# Tuning a minibinder against ribosomal protein uL18

The target is large ribosomal subunit protein uL18.

Target sequence: MSTKSRESQRVARHRRVRKKVRGVPERPRLAVFRSLRHISAQVIDDVSGKTLCAVTTASKEFRAAHPDAGNVQAAAKAGELIGKRMKEAGISAVVFDRGGYLYHGRVKAFAEGAREAGIEF

Starting binder: SINAFIDFVAFMFGLDSSKELREALEAVREAIENGKKDDPDKTVDRIFRIFETLAELSKNEEEYEDLREMLQQFFRRNRKEFKAAIEAQ

Predicted complex (target, then binder):
């Protein structure tokens, strides 16, 4: 007997296909990474392979302004900050890559912060 | 791409212009060049270990395990892209 079922393998392939997200210069990819205490994100032009801007709640500057970086309020501020950085770089629309995280908690707060800064996705 | 990864890691650790960051970036470049002759999976693992070591040397001790976890997630999500970039060199 196989150690993996055909159904399990089929589900894994479908999830990989559905999770494939690519950005282009006019609509780059906003990729989010989350740990226990921090959230980080980068805006990537997948054609050139360049990071156009980024944010992390782990930076000294961010922690100085937001000593508790692991809550939803800090995530919202990080979202607002990356949104402002995107606008300053001439970026108004992205493809959101939540990296398999559920859309709630800090990830949702981050996304809403970016939308409040005027970023479309 | 490798450049987008390097930019993100440098930003995440706040090491934009440090000597340690420049040395780590040079070690990454060397690992990529050697990786043309080796297994790409081993090269990605070596790159991860270079930045894991940088995290230790940066002495960001109160946040070390959390940042290490985020590095692991970054490498897992981007492993395929890193392998392709190494192979394209």
């Amino acid at each position: 007997m196989s150690t993996k079922s055909r159904e399990s393998q089929r589900v894994a392939r479908h999830r990989r296909v559905r999770k494939k997200v690519r950005g282009v210069p006019e609509r780059p990819r906003l990729a989010v990474f989350r740990s226990l205490r921090h959230i980080s994100a980068q805006v990537i032009d997948d054609v050139s392979g360049k990071t156009l801007c980024a944010v992390t709640t782990a930076s000294k500057e961010f922690r100085a302004a937001h000593p508790d970086a692991g809550n939803v309020q800090a995530a919202a501020k990080a979202g607002e900050l990356i949104g402002k950085r995107m606008k300053e770089a001439g970026i108004s629309a992205v493809v959101f890559d939540r990296g398999g995280y559920l859309y709630h908690g800090r990830v949702k707060a981050f996304a809403e912060g970016a939308r409040e800064a005027g970023i479309e996705f | 791409s490798i450049n987008a990864f390097i930019d993100f890691v440098a930003f995440m650790f706040g090491l934009d212009s440090s000597k340690e960051l420049r040395e780590a970036l040079e070690a990454v470049r060397e690992a990529i060049e050697n990786g043309k002759k080796d297994d790409p999976d081993k090269t990605v693992d070596r790159i991860f270990r270079i930045f894991e070591t940088l995290a230790e040397l940066s002495k960001n001790e109160e946040e070390y395990e959390d940042l290490r976890e985020m590095l692991q997630q970054f490498f897992r999500r981007n492993r395929k892209e890193f392998k392709a970039a190494i192979e394209a060199q």

All structures here are computer models, and the effects on binding are estimates that no experiment has tested.

## 1. D66L

Problem: The starting binder, our first baseline, has no reliable placement on the target, so its Asp66 in helix 4 has no known partner. What does D66L do?

Solution: Predicted binding is reduced. Leucine replaces a negative charge with a greasy branch, but the placement stays uncertain and no contact explains the loss.

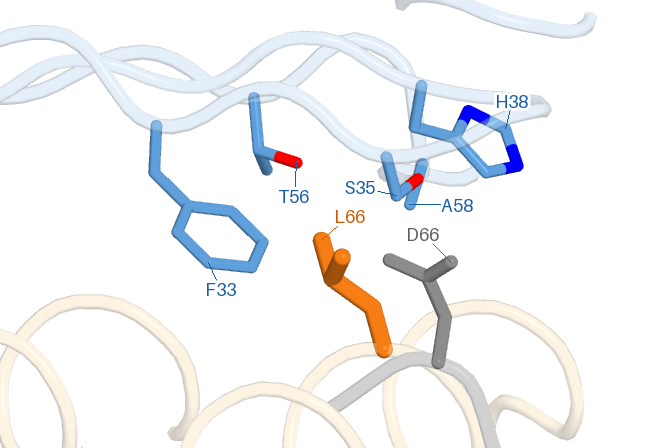
D66L near target Phe33, Ser35 and His38, with the old binder overlaid on the new pose (old side chain gray, new one orange, target residues blue). Dashes in these pictures mark polar contacts in a single prediction; the text goes by what most predictions agree on, which may be fewer bonds.

## 2. M12Y

Problem: Binder Met12 in helix 1 also lacks dependable contacts. How does M12Y, from a flexible chain to an aromatic ring, compare?

Solution: The two are about level in the prediction. The extra bulk leaves the binder just as unsettled, and methionine stays.

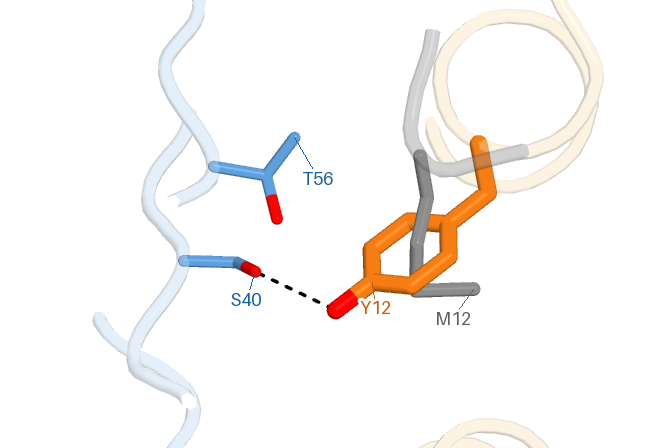
M12Y with target Ser40 and Thr56.

## 3. R77L

Problem: R77L removes a positive charge from binder helix 4, where Arg77's partners are still undefined. What follows?

Solution: This candidate is a poorer predicted binder, again without a trustworthy pose. Leucine cannot make arginine's salt bridges or side-chain hydrogen bonds, which may matter here.

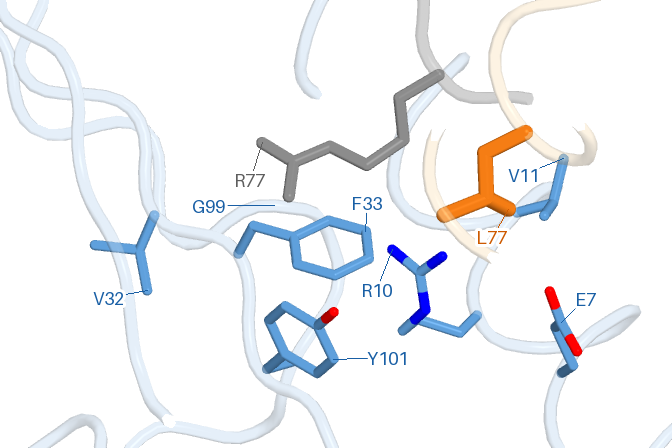
R77L with target residues including Val32, Phe33, Gly99 and Tyr101.

## 4. E63K

Problem: Binder Glu63, early in helix 4, has no established contact. How does reversing its charge with E63K turn out?

Solution: It comes out behind in the prediction, and its docking remains unclear. The target is rich in arginine and lysine, so another positive charge may be unwelcome.

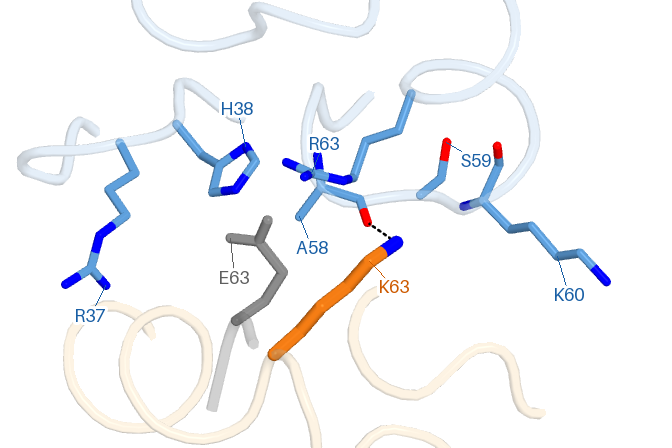
E63K with target residues including Arg37, His38, Lys60 and Arg63.

## 5. E62F, E63G and D66F

Problem: E62F, E63G and D66F replace acidic residues in binder helix 4, none with a known partner. What happens with all three together?

Solution: By the model, the candidate is less likely to bind, and no clear interface forms. Lost negative charge or a helix loosened by glycine could be responsible, but the changes cannot be judged separately.

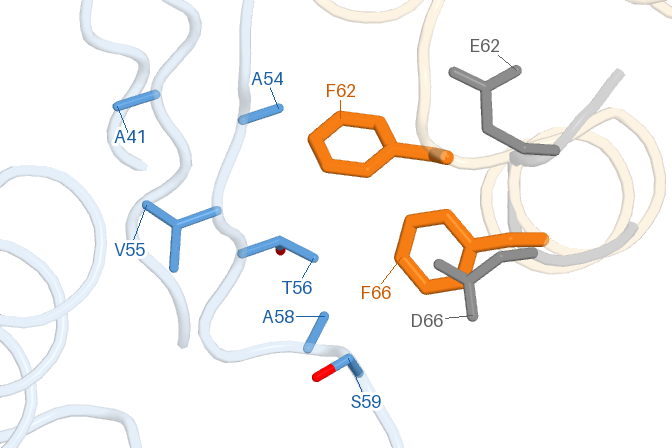
D66F and E62F near target Ala54, Val55 and Thr56, with the old binder overlaid on the new pose.

## 6. D66K

Problem: What about D66K, which makes the binder's still unplaced Asp66 positive?

Solution: Predicted binding falls, with the pose unresolved. Since leucine also loses here, the missing aspartate may matter more than what replaces it.

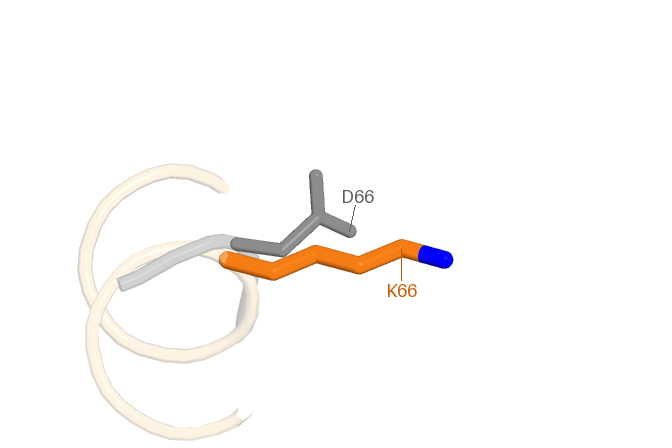
D66K, with the old binder overlaid on the new pose and no target residue close enough to draw.

## 7. F8L

Problem: Binder Phe8 in helix 1 has no assignable contacts. What comes of F8L, which keeps it hydrophobic but smaller?

Solution: The model makes this a poorer binder and still cannot place it. The ring may offer packing surface that leucine lacks, either within the binder or toward the target.

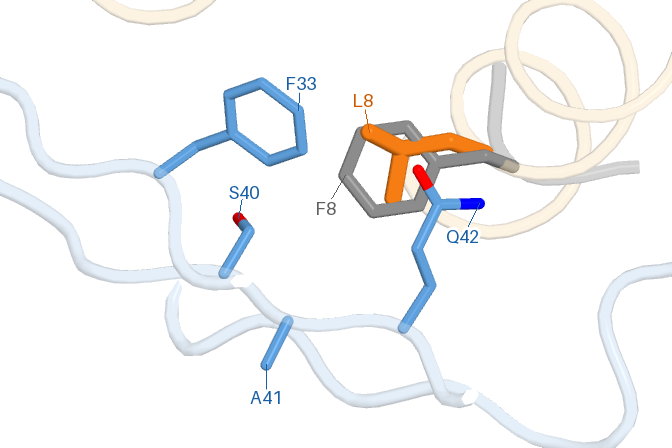
F8L with target Phe33, Ser40, Ala41 and Gln42.

## 8. D66N

Problem: D66N keeps the shape of binder Asp66, whose partners remain unknown, while removing its charge. Does that matter?

Solution: The candidate falls behind in the prediction, with no settled pose. Hydrophobic, positive and now neutral polar replacements all lose, suggesting that the carboxylate itself is useful.

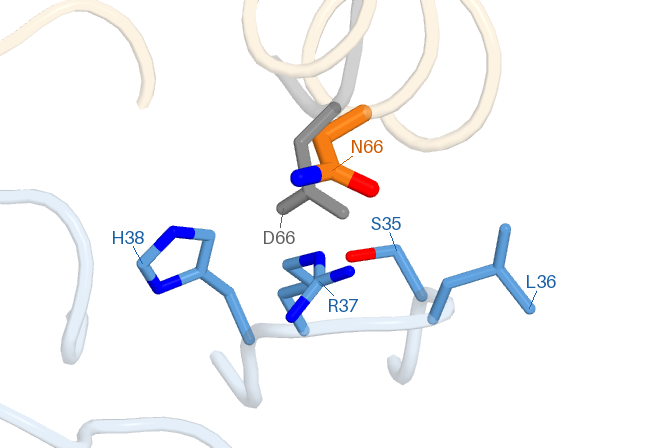
D66N with target Ser35, Leu36, Arg37 and His38.

## 9. M70E

Problem: M70E puts an acid in place of binder Met70, a helix 4 residue without reliable contacts. How does it fare?

Solution: It is less likely to bind, according to the model, and its position stays ambiguous. Negative charge apparently does not help everywhere, and this spot may need a nonpolar side chain.

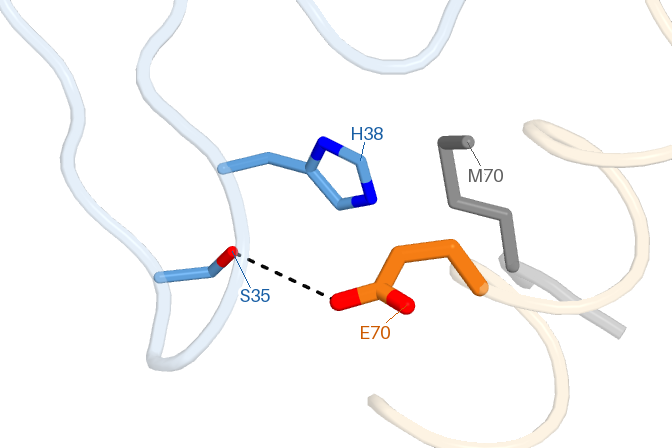
M70E near target Ser35 and His38, with the old binder overlaid on the new pose.

## 10. S17E

Problem: Binder Ser17 lies in the loop after helix 1, with no known target partner. What does an acid do here, in S17E?

Solution: Predicted binding improves greatly, and the binder now takes a definite pose. Glu17 itself has no lasting contact with the target, so the effect is probably indirect, perhaps through loop shape or overall attraction to a basic surface. S17E enters the baseline.

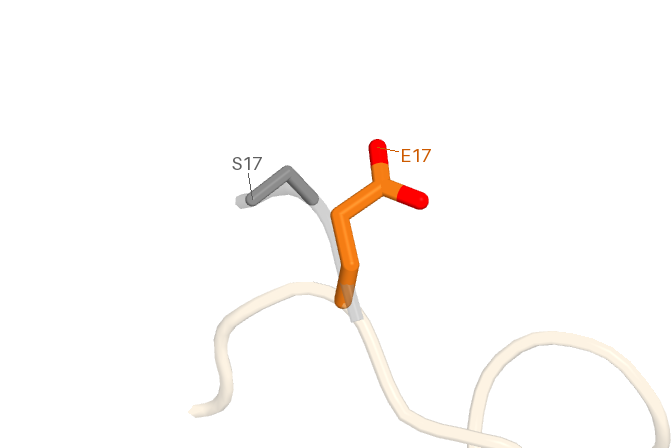
S17E, with no target residue close enough to draw.

## 11. A4N, F74Y and E81R

Problem: In helix 1, binder Ala4 rests against target Lys50. In helix 4, binder Phe74 lies against target Phe33, and binder Glu81 forms a salt bridge with target Lys20. What do A4N, F74Y and E81R do together?

Solution: The result is a better predicted binder, and all three join the baseline. Asn4 keeps the Lys50 contact, and both touches target Gly49 and hydrogen-bonds to its backbone. Tyr74 stays against Phe33. Arg81 pairs with target Asp46, although it also nears the like-charged target Arg29. The new polar links may explain the gain, but no single change can take the credit.

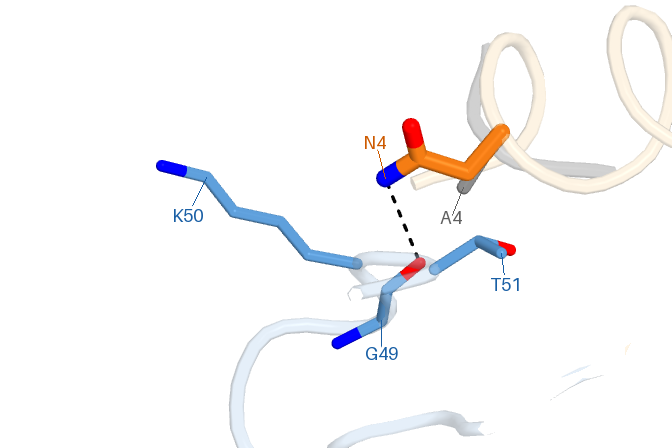
A4N with target Gly49, Lys50 and Thr51.

## 12. R68G

Problem: Binder Arg68 in helix 4 makes no consistent contact with the target. What is the effect of R68G?

Solution: The candidate comes out far behind in the prediction, and the defined pose disappears. Glycine tends to destabilize helices, so it may disturb the one carrying binder Tyr74 and Arg81. A residue can matter without touching the target.

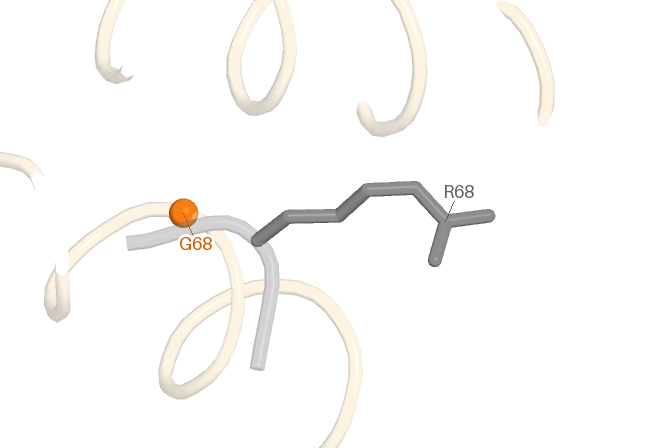
R68G overlaid on the earlier design's pose, with no target residue close enough to draw.

## 13. D16T

Problem: Asp16, in the binder loop after helix 1, forms a salt bridge with target Lys60. How does D16T compare?

Solution: Predicted binding drops sharply, and the binder can no longer be placed reliably. Neutral threonine cannot keep the salt bridge, and its branched shape may also alter the loop.

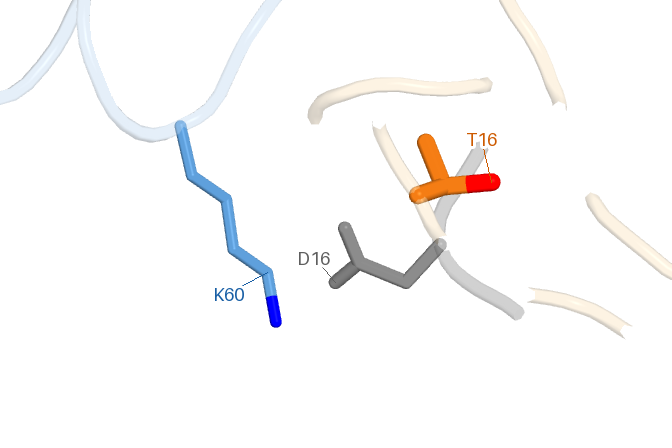
D16T with target Lys60.

## 14. R77Q

Problem: Binder Arg77 now forms a salt bridge with target Asp97, hydrogen-bonds to the backbone of target Val32 and Asp97, and lies against target Phe33 and Gly99. What happens with R77Q, polar but uncharged?

Solution: This is a poorer predicted binder. Gln77 keeps the Phe33 contact and hydrogen-bonds to target His14, but loses arginine's other partners. The pose shifts: binder Phe8 gains contacts with target Thr51 and Cys53, while binder Asn4 leaves target Gly49 and Lys50. With leucine also losing here earlier, arginine's charge and reach probably help anchor the helix.

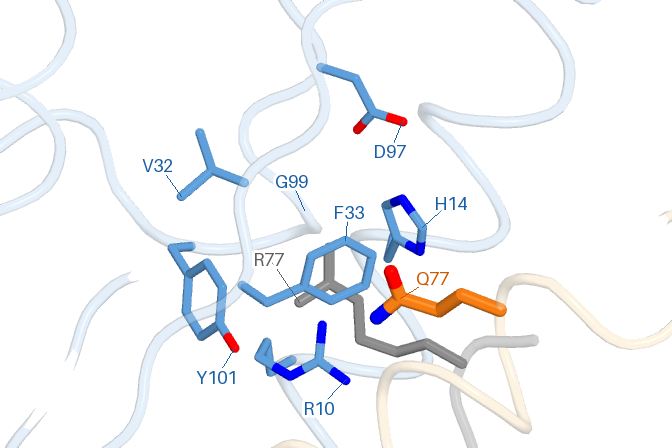
R77Q with target residues including His14, Val32, Phe33 and Asp97.

## 15. F13L

Problem: Binder Phe13 in helix 1 only grazes target Ala58. What does the smaller side chain of F13L bring?

Solution: It comes out ahead in the prediction, and Leu13 joins the baseline. Leucine also just brushes Ala58, so the differences lie elsewhere. Binder Glu62 now meets target Arg37, and binder Glu63 trades its salt bridge with target Arg63 for a hydrogen bond and packing with target His38. Binder Met70 loses touch with target Ser35. Less bulk may let helix 4 settle more favorably against this target loop.

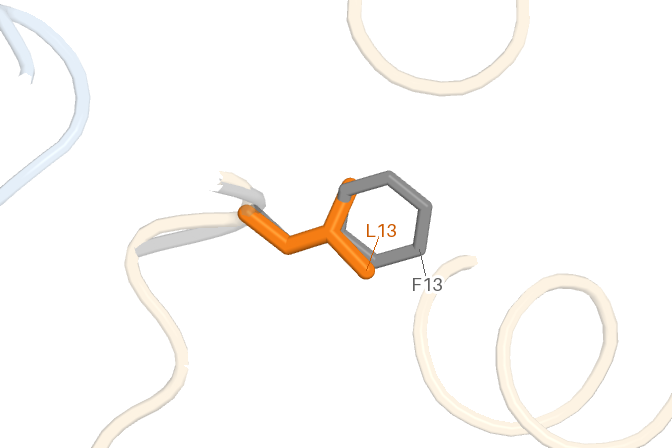
F13L, with no target residue close enough to draw.

## 16. F5H

Problem: Binder Phe5 in helix 1 sits against target Ile44. How does F5H, with its smaller, polar ring, fare?

Solution: Predicted binding is essentially unchanged, so Phe5 stays. His5 holds no regular target contact, while binder Glu63 regains its salt bridge with target Arg63. Either these effects offset each other or the Ile44 contact contributes little.

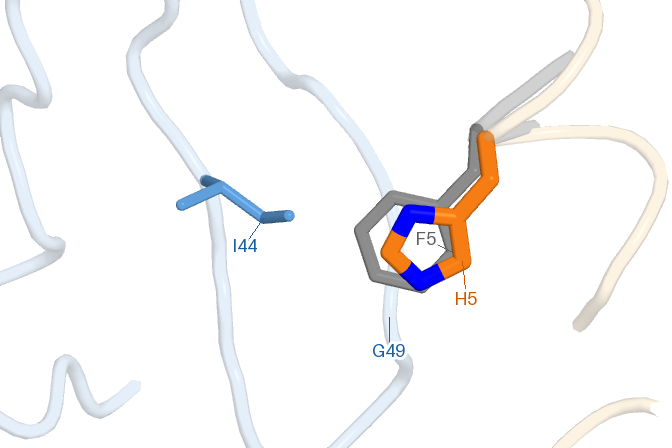
F5H with target Ile44 and Gly49.

## 17. G14P

Problem: Binder Gly14, just past helix 1, lightly touches target Ala58, Ser59 and Arg63. What does G14P do to this loop position?

Solution: By the model, binding becomes far less likely, and the clear pose is lost. Glycine allows backbone angles that proline's ring forbids, so the change probably distorts the turn leading to binder Asp16.

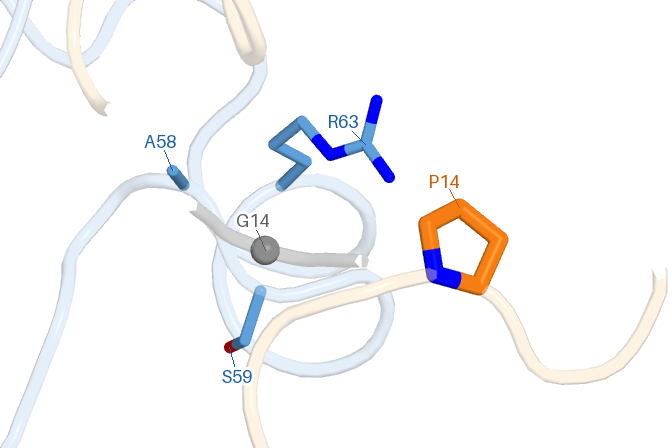
G14P overlaid on the earlier design's pose, near target Ala58, Ser59 and Arg63.

## 18. N4D

Problem: Binder Asn4 currently rests against target Lys50. What results from N4D, which gives the same shape a negative charge?

Solution: The candidate is a much poorer predicted binder. Asp4 keeps no stable target contact, despite the apparent chance to pair with lysine. Alanine and asparagine both pack here, so the spot may prefer a neutral side chain, though that contact alone hardly explains so large a drop.

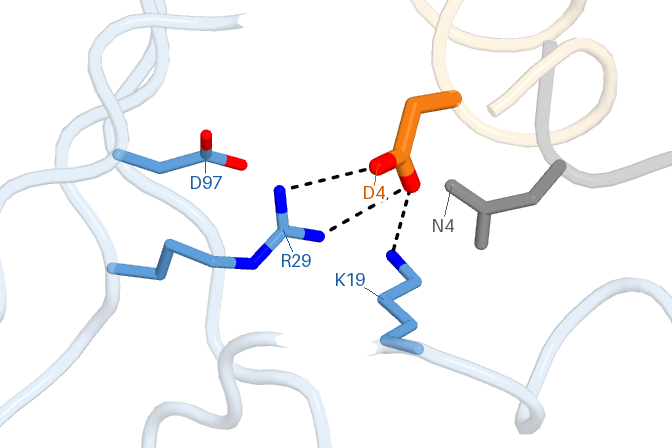
N4D near target Lys19, Arg29 and Asp97, with the old binder overlaid on the new pose.

## What this target wants

The best design is candidate 15, carrying A4N, F13L, S17E, F74Y and E81R. It is a far better predicted binder than the start, with a well-defined modeled interface.

Final binder: SINNFIDFVAFMLGLDESKELREALEAVREAIENGKKDDPDKTVDRIFRIFETLAELSKNEEEYEDLREMLQQYFRRNRKRFKAAIEAQ

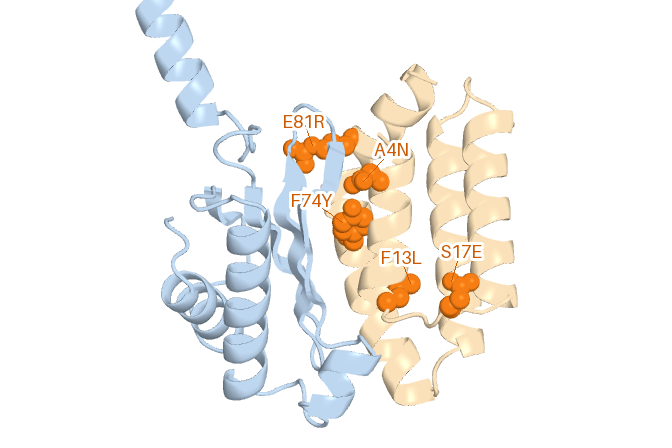
The whole final complex, with the target pale blue, the binder pale orange and the side chains that differ from the start as orange spheres.

The predictions favor hydrophobic side chains laid across the target's strands. On binder helix 1, Phe8 covers target Ala41, Gln42 and Ala54, Phe11 covers target Ala54 through Thr56, and Met12 meets target Ser40 while hydrogen-bonding through the backbone with Thr56. On helix 4, binder Met70 and Tyr74 both lie against target Phe33. Position 5 appears more tolerant, and position 4 does best uncharged.

Charge is favored in specific places. Early in helix 4, acidic residues suit the target's Ser35 to His38 loop: binder Glu62 pairs with Arg37, Glu63 hydrogen-bonds to His38, and Asp66 hydrogen-bonds to Ser35 and the backbone of Leu36 and Arg37. Further along, binder Gln73 hydrogen-bonds to target Tyr101, and the preference turns positive, with binder Arg77 reaching target Asp97 and Arg81 reaching target Asp46. Of those arginines, only Arg77 is tested alone.

Around the end of helix 1, the models favor leucine at 13, glycine at 14, and acids at 16 and 17. They argue against proline at 14, glycine at 68, an acid at 4 or 70, and stripping the charge from 16, 66 or 77. The evidence for positions 66 and 70 is less direct, since their variants come before the binder has a clear pose.